Client: What surface does this minibinder cover on its target, bacterial uracil-DNA glycosylase?

Target: MDVSWKLQIQQFIDDVRQNLDAARVEPGFTRGDPRLRALAAATVEALAAERGQDAAPPWAVNVPPLAHPWFVSGIENLKAAALVESPVYFRRRNIFVLGNFLARA

Starting binder: NPGLGPYDGESNPNNVGLVLIELDKQVRERPGFSRRTLEKLLEIAEAIERFFRRANAREPAPEYRRYAARARRVAALIRAQLRRLA

In silico complex, binder last:
């Protein structure tokens, strides 16, 4: 379900913020979905960088960028904001998130 | 705020081109951007133009020149919108 992956990515962010070791294994909710795999990989890289870690897990490093830009919010009026605000770890994978994507609830 | 990643020397030109196409669409189709947002979109358009000019300088190609020209036109559209807000 689409709502399910949004909740699961938010829980994953919270888990990784509590303990980076939570990102050591690729999360199961991304299975079979290249967009969710790329999103999770970019998320892990960004959170690791916030903590000053210089290495992301091998599974994340090896996830390729998307062939086409993905504007994660799905809201047309927010695409310009996403172009401006998306962190480098997402942009290099052709993913455009709003600046508050990694914020806690 | 210069974290404009897809527009640096490591960026894939195809991805930068797709971003330019979306930027062009947003500028042409969306009224009502704030001055601050337009200024940031202008920085992006100018960075994309520089990216394709550099790519063309390293390996001349008509598509790089076409994308650089398109980015310049998008920057001009953004400047026109900024003038209307003044």
């Amino acid at each position: 379900m689409d709502v399910s992956w949004k909740l699961q990515i938010q829980q994953f962010i919270d888990d990784v913020r509590q303990n980076l070791d939570a990102a050591r294994v690729e999360p199961g909710f991304t299975r079979g979905d290249p967009r969710l795999r790329a999103l999770a990989a970019a998320t892990v890289e960004a959170l690791a960088a916030e903590r000053g870690q210089d290495a992301a897990p091998p599974w994340a490093v090896n996830v390729p960028p998307l062939a086409h830009p993905w504007f994660v919010s799905g809201i047309e009026n927010l695409k310009a904001a996403a172009l401006v605000e998306s962190p480098v770890y997402f942009r290099r994978r052709n993913i455009f998130v709003l600046g508050n994507f990694l914020a806690r609830a | 705020n210069p974290g404009l990643g897809p527009y640096d020397g490591e960026s894939n030109p195809n991805n930068v081109g797709l971003v330019l196409i979306e930027l062009d669409k947003q500028v042409r189709e969306r009224p009502g951007f704030s001055r601050r947002t337009l200024e940031k979109l202008l920085e992006i358009a100018e960075a994309i133009e520089r990216f394709f000019r550099r790519a063309n300088a390293r390996e001349p190609a008509p598509e790089y020149r076409r994308y650089a020209a398109r980015a310049r036109r998008v920057a001009a559209l953004i400047r026109a919108q900024l003038r209307r807000l003044a």

Consultant: A hydrophobic patch including target Phe71, Ala80, Leu83, Val84 and Phe96, bordered by the charged Glu76 and Lys79. The 86-residue binder covers it mainly with its first two helices. Every structure and binding outcome here is computed, not measured. Each mutant is compared with the incumbent, the best design so far.

Client: Is binder Gly5 to Arg predicted to strengthen or weaken binding?

Consultant: Neither; predicted binding stays about the same. This loop glycine grazes target Arg91, and arginine only brushes that residue and Val88. The starting design remains the incumbent.

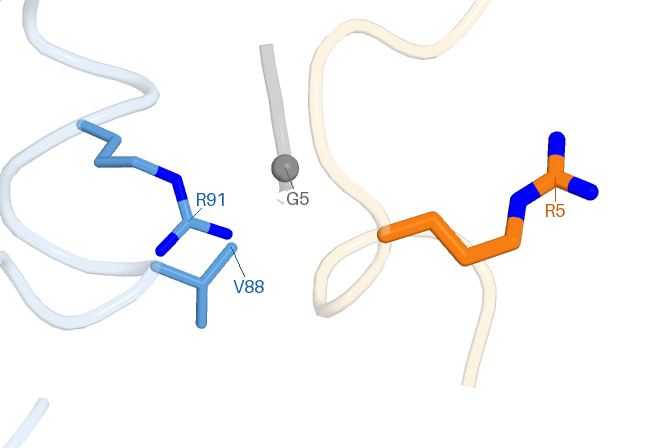
Gly5 to Arg near target Val88 and Arg91, with the old side chain gray, the new one orange and target residues blue. Only one of the repeated predictions is pictured each time, with dashes for its possible hydrogen bonds; only those that persist from model to model count as bonds in the text.

Client: Any binding benefit from Leu18 to Ser with Glu22 to Leu?

Consultant: None. The pair is a predicted liability and is dropped. In the first helix, Leu18 rests on target Pro69, while Glu22 meets target Phe71 and forms a salt bridge with Lys79. The mutant cannot be placed reliably. Losing either the packing or the charge pair could be responsible.

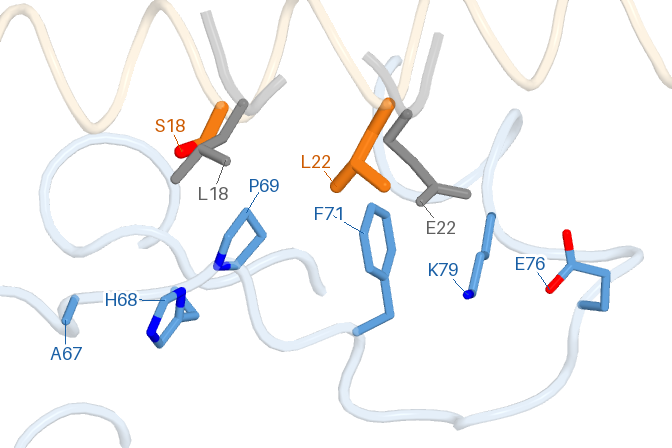
Leu18 to Ser and Glu22 to Leu, with target Pro69, Phe71, Glu76 and Lys79.

Client: Say whether Leu23 to Arg with Arg30 to Gln raises binding.

Consultant: It doesn't; it lowers predicted binding, so the incumbent stays. First-helix Leu23 lies against target Leu83, and loop residue Arg30 hydrogen-bonds to target Asn77. The mutant's placement is uncertain. A charge on the hydrophobic patch is a plausible cause, but the edits are not separated.

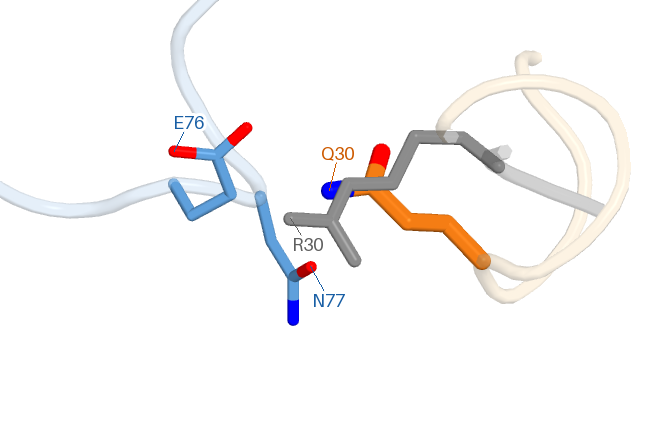
Arg30 to Gln near target Glu76 and Asn77, with the mutant laid onto the earlier design's pose.

Client: Up, down, or flat: how does Asn15 to Gln affect binding?

Consultant: Up, in the prediction, and this becomes the incumbent. In the first helix, asparagine touches and hydrogen-bonds to target Asn94. Glutamine instead bonds to the backbone of target Leu66 and rests against Ala67. Its extra methylene probably gives the amide useful reach.

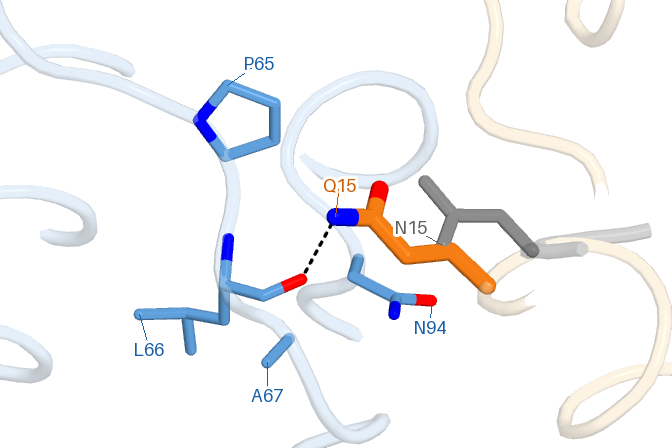
Asn15 to Gln, with target Leu66, Ala67 and Asn94.

Client: Assess whether Pro6 to Asp with Leu41 to Trp damages binding.

Consultant: It does; predicted binding suffers badly, and neither is kept. Loop residue Pro6 skims target Arg91 and Arg92, while second-helix Leu41 sits against target Val84. No dependable arrangement emerges for the mutant. Tryptophan may be too bulky there, though the aspartate could contribute.

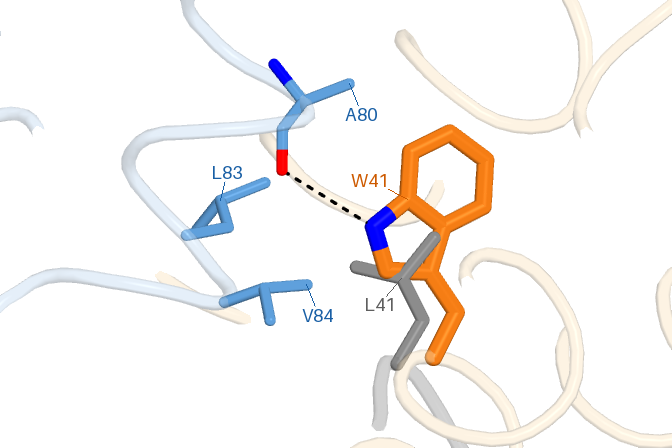
Leu41 to Trp, with target Ala80, Leu83 and Val84.

Client: Is Gly9 to Asp expected to strengthen or weaken binding?

Consultant: Neither; predicted binding is about level. Neither residue keeps contact with the target from this loop, and Gly9 stays.

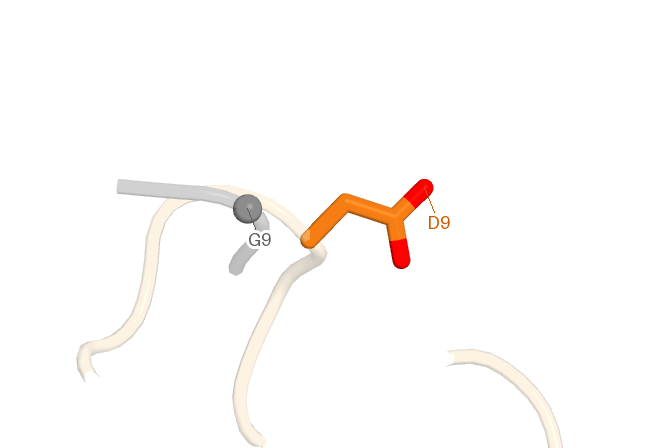
Gly9 to Asp, with no target residue close enough to draw.

Client: Any binding benefit from Gln15 to Ile?

Consultant: None. It's a predicted liability. Isoleucine nestles against target Pro65 and Asn94, but its side chain cannot hydrogen-bond to the Leu66 backbone. Binder Leu18 also loses contact with target His68. The position seems to suit a long polar side chain, and Gln15 stays.

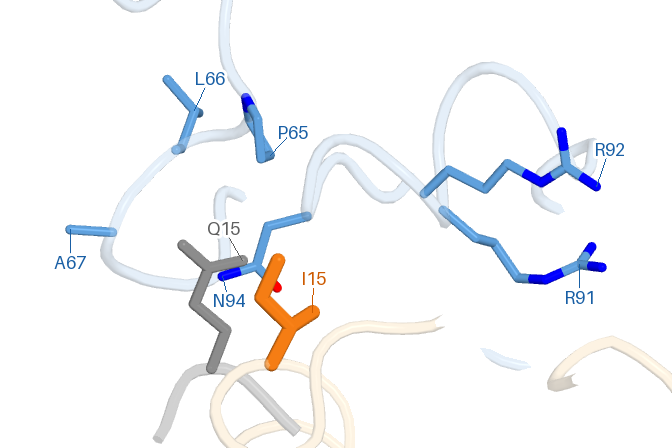
Gln15 to Ile, with target Pro65, Leu66, Ala67 and Asn94.

Client: Say whether Leu18 to Glu with Arg30 to Gly raises binding.

Consultant: It does, as modelled, and both edits enter the incumbent. Glu18 keeps leucine's packing against target His68 and Pro69 and adds a hydrogen bond to His68. Gly30 gives up only a faint contact with target Asn77. The new bond is a plausible reason, but neither edit can be credited alone.

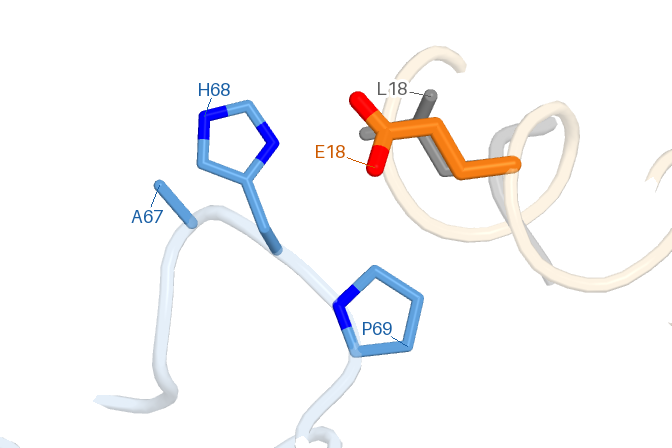
Leu18 to Glu, with target Ala67, His68 and Pro69.

Client: Up, down, or flat for Gln26 to Lys?

Consultant: Sharply down, by prediction, so Gln26 stays. From the first helix, it hydrogen-bonds to target Glu76 and lies along Lys79. The mutant has no trustworthy placement. Lysine might pair with target Glu76, but it removes the amide and would bring positive charge near target Lys79.

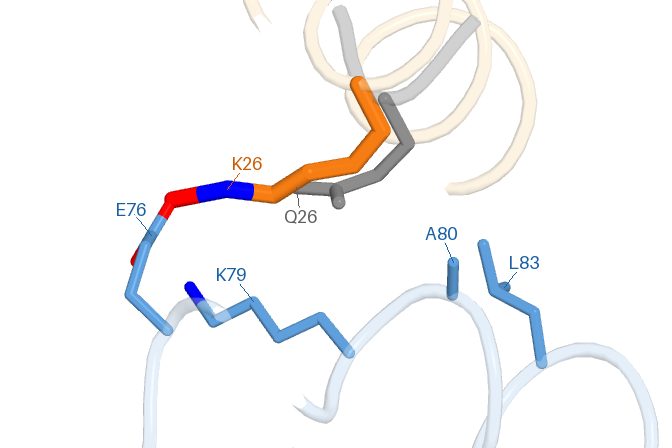
Gln26 to Lys, with target Glu76, Lys79 and Ala80.

Client: Assess whether Gln26 to Asn damages binding.

Consultant: It does; predicted binding suffers greatly, and the incumbent stands. The mutant's position is again unresolved. Asparagine keeps the amide but is a methylene shorter, which suggests that reaching target Glu76 and lying along Lys79 take glutamine's length.

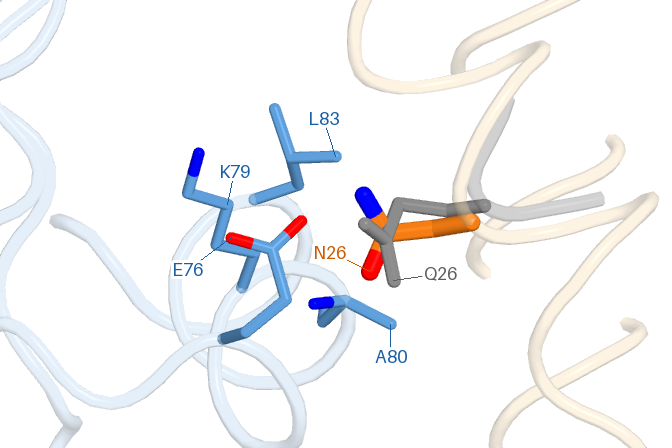
Gln26 to Asn, with target Glu76, Lys79 and Ala80.

Client: Is Val19 to Ile with Glu22 to Arg predicted to strengthen or weaken binding?

Consultant: Predicted to weaken it severely, so both are discarded. First-helix Val19 touches target Phe96, and Glu22 pairs with target Lys79. The mutant cannot be positioned with confidence. Reversing the charge would break that salt bridge, although the larger isoleucine might also crowd its site.

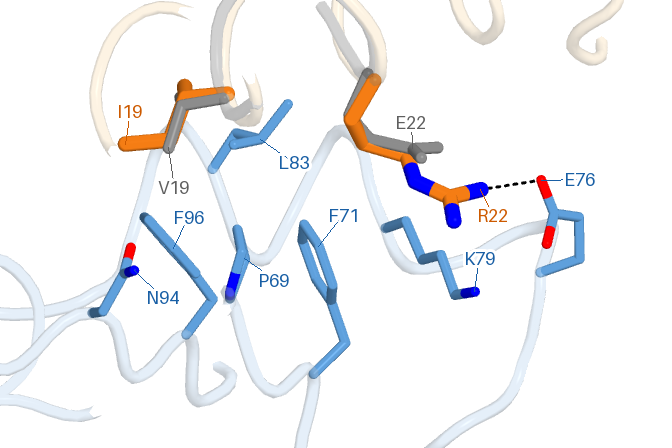
Val19 to Ile and Glu22 to Arg, with target Phe71, Lys79 and Phe96.

Client: Any binding benefit from Pro31 to Asp?

Consultant: Yes, a predicted benefit, and Asp31 joins the incumbent. This loop position makes no lasting target contact before or after, so the contacts don't explain the gain.

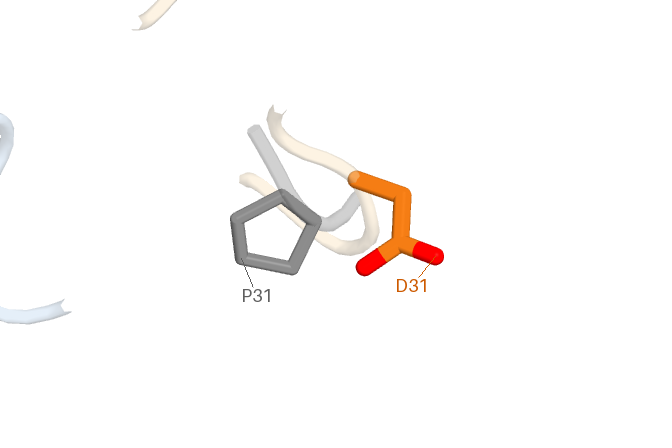
Pro31 to Asp, with no target residue close enough to draw.

Client: Say whether Glu10 to Phe raises binding.

Consultant: It doesn't; predicted binding is flat. The loop glutamate has no regular partner, while phenylalanine settles against target Asn94 and Phe96. Added contact need not bring a gain, and Glu10 stays.

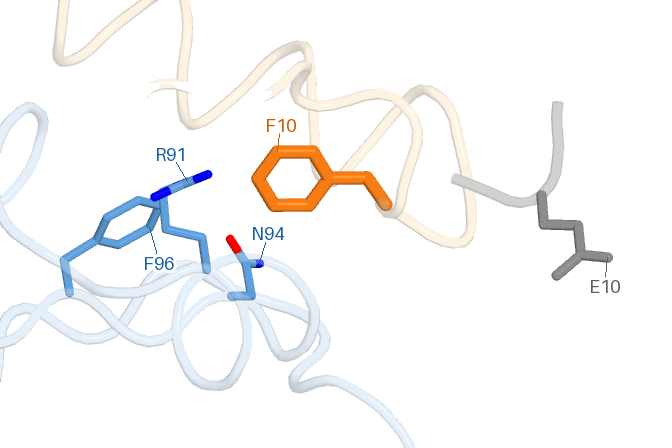
Glu10 to Phe near target Asn94 and Phe96, with the old binder laid onto the new pose.

Client: Up, down, or flat: what does Gln26 to Arg do to binding?

Consultant: Far down, as predicted. Glutamine bonds to target Glu76 and fits against Lys79 and Ala80, whereas the mutant finds no convincing fit. With lysine and asparagine also faring badly, both length and a neutral amide appear to matter. Gln26 stays.

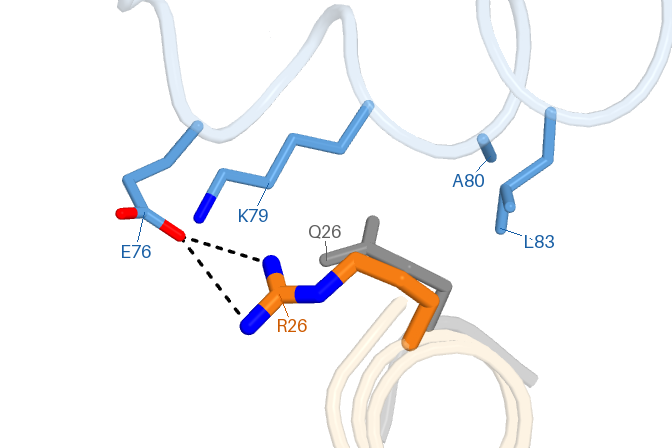
Gln26 to Arg, with target Glu76, Lys79 and Ala80.

Client: Assess whether Gly9 to Asp damages binding in the present incumbent.

Consultant: It doesn't; predicted binding is stable. Once again, neither residue engages the target consistently, and the edit is not kept.

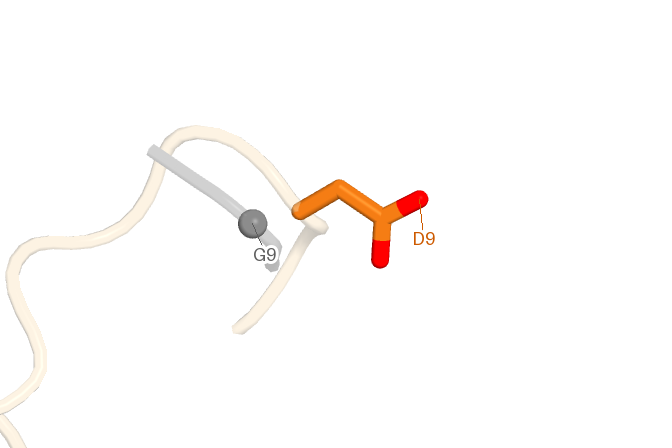
Gly9 to Asp, with no target residue in drawing range.

Client: Is Asn1 to Tyr with Glu22 to Asp predicted to strengthen or weaken binding?

Consultant: Predicted to weaken it greatly, so the incumbent holds. Terminal Asn1 has no settled contact, while Glu22 lies against target Phe71 and pairs with Lys79. The mutant's arrangement is uncertain. Aspartate keeps the charge but may fall short of those partners; an effect of the tyrosine cannot be excluded.

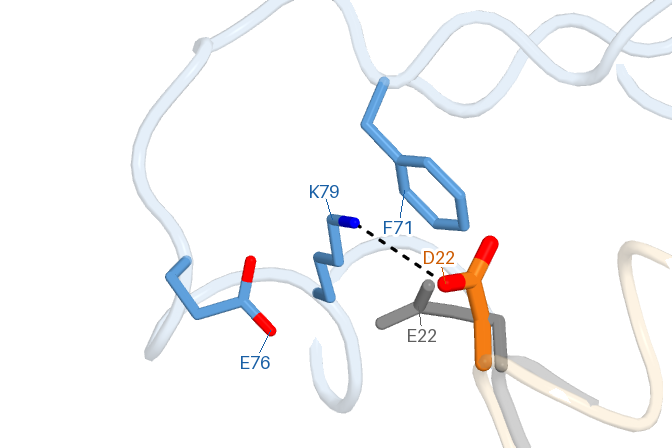
Glu22 to Asp, with target Phe71, Glu76 and Lys79.

Client: Any binding benefit from Pro6 to Arg?

Consultant: Yes, a predicted benefit, making this the incumbent. Proline leans on target Arg91, whereas arginine has no persistent partner. However, binder Asn1 gains hydrogen bonds to the backbone of target Val84, Glu85 and Ser86. Replacing the rigid proline may let the opening loop rearrange.

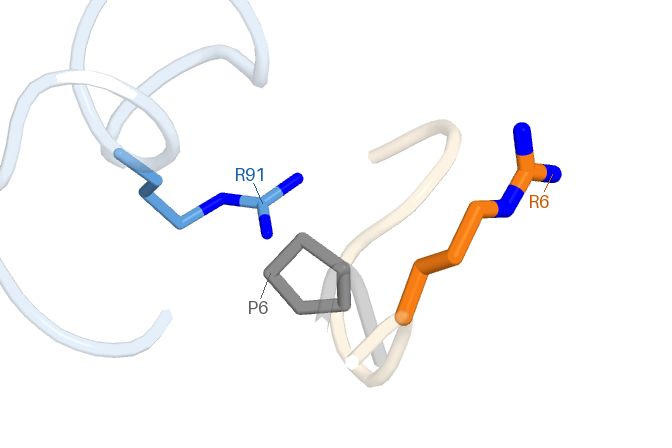
Pro6 to Arg, with target Arg91.

Client: Say whether Asn12 to Asp with Val16 to Ala raises binding.

Consultant: It doesn't; it lowers predicted binding, and both are dropped. Neither loop position 12 nor first-helix position 16 holds a target contact before or after, yet binder Asn1 loses its bonds to the target backbone. That suggests an indirect effect on the loop from either edit or both.

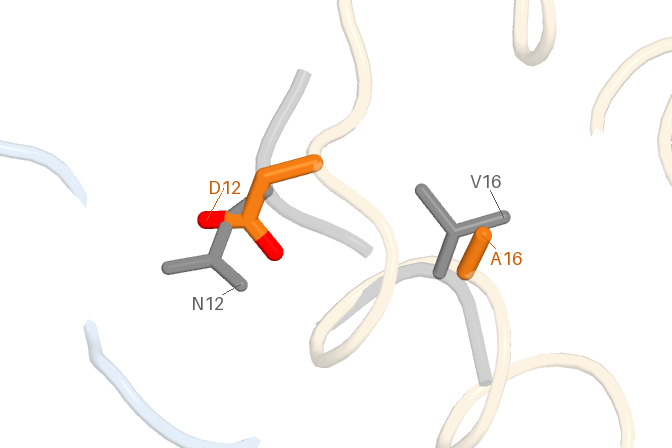
Asn12 to Asp and Val16 to Ala, with no target residue close enough to draw.

Client: Up, down, or flat for Ser11 to Val?

Consultant: Down, by a large predicted margin, so Ser11 stays. Neither residue steadily touches the target, but binder Asn1 again loses its bonds to target Val84, Glu85 and Ser86. Branched, nonpolar valine may disfavor a loop shape that serine allows.

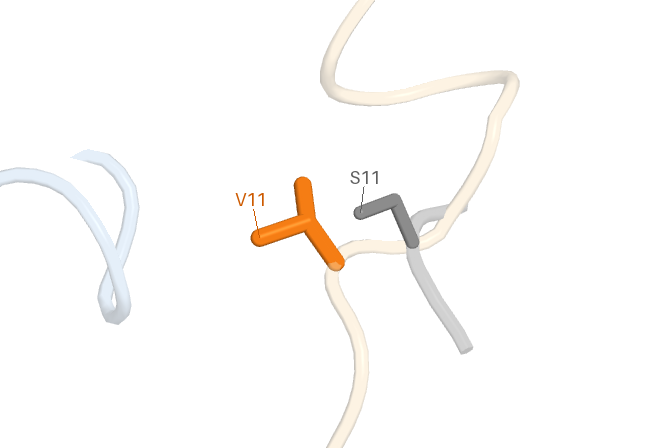
Ser11 to Val, with no target residue in drawing range.

Client: Which design is best overall?

Consultant: The incumbent carrying Pro6 to Arg, Asn15 to Gln, Leu18 to Glu, Arg30 to Gly and Pro31 to Asp. Its predicted binding is far better than the starting design's, and its interface is modelled with confidence.

Final binder: NPGLGRYDGESNPNQVGEVLIELDKQVREGDGFSRRTLEKLLEIAEAIERFFRRANAREPAPEYRRYAARARRVAALIRAQLRRLA

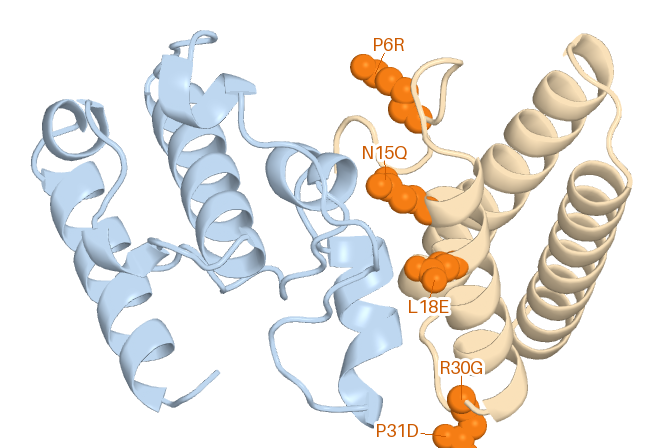
The whole final complex, with the target pale blue, the binder pale orange and side chains that differ from the start as orange spheres.

Client: What does this target want from a binder?

Consultant: The predictions favor polar side chains with enough reach along the first helix. The clearest case is binder Gln26, whose amide bonds to target Glu76. Beside it, binder Lys25 and Glu22 form salt bridges with target Glu76 and Lys79 respectively. Every mutant replacing Glu22 fares worse, though each carries a second edit. Binder Glu18 bonds to target His68. At position 15, glutamine is favored over asparagine and isoleucine, although in the final complex it rests on target Asn94 without the Leu66 bond.

The favored design covers the hydrophobic patch mostly with nonpolar side chains: binder Val19 on target Phe96, binder Phe33 on target Ala80, and binder Leu23, Leu41 and Ile44 across target Leu83 and Val84. Its opening loop adds hydrogen bonds from Asn1 to the target backbone, and from Asn1 and the backbone of Pro2 and Gly3 to target Arg91.

The predictions argue against a shorter or positive side chain at binder position 26 and, less certainly because the edits are paired, against charge at 23 or bulk at 41. They also favor keeping Ser11 over valine: a residue with no target contact of its own can still matter to the interface.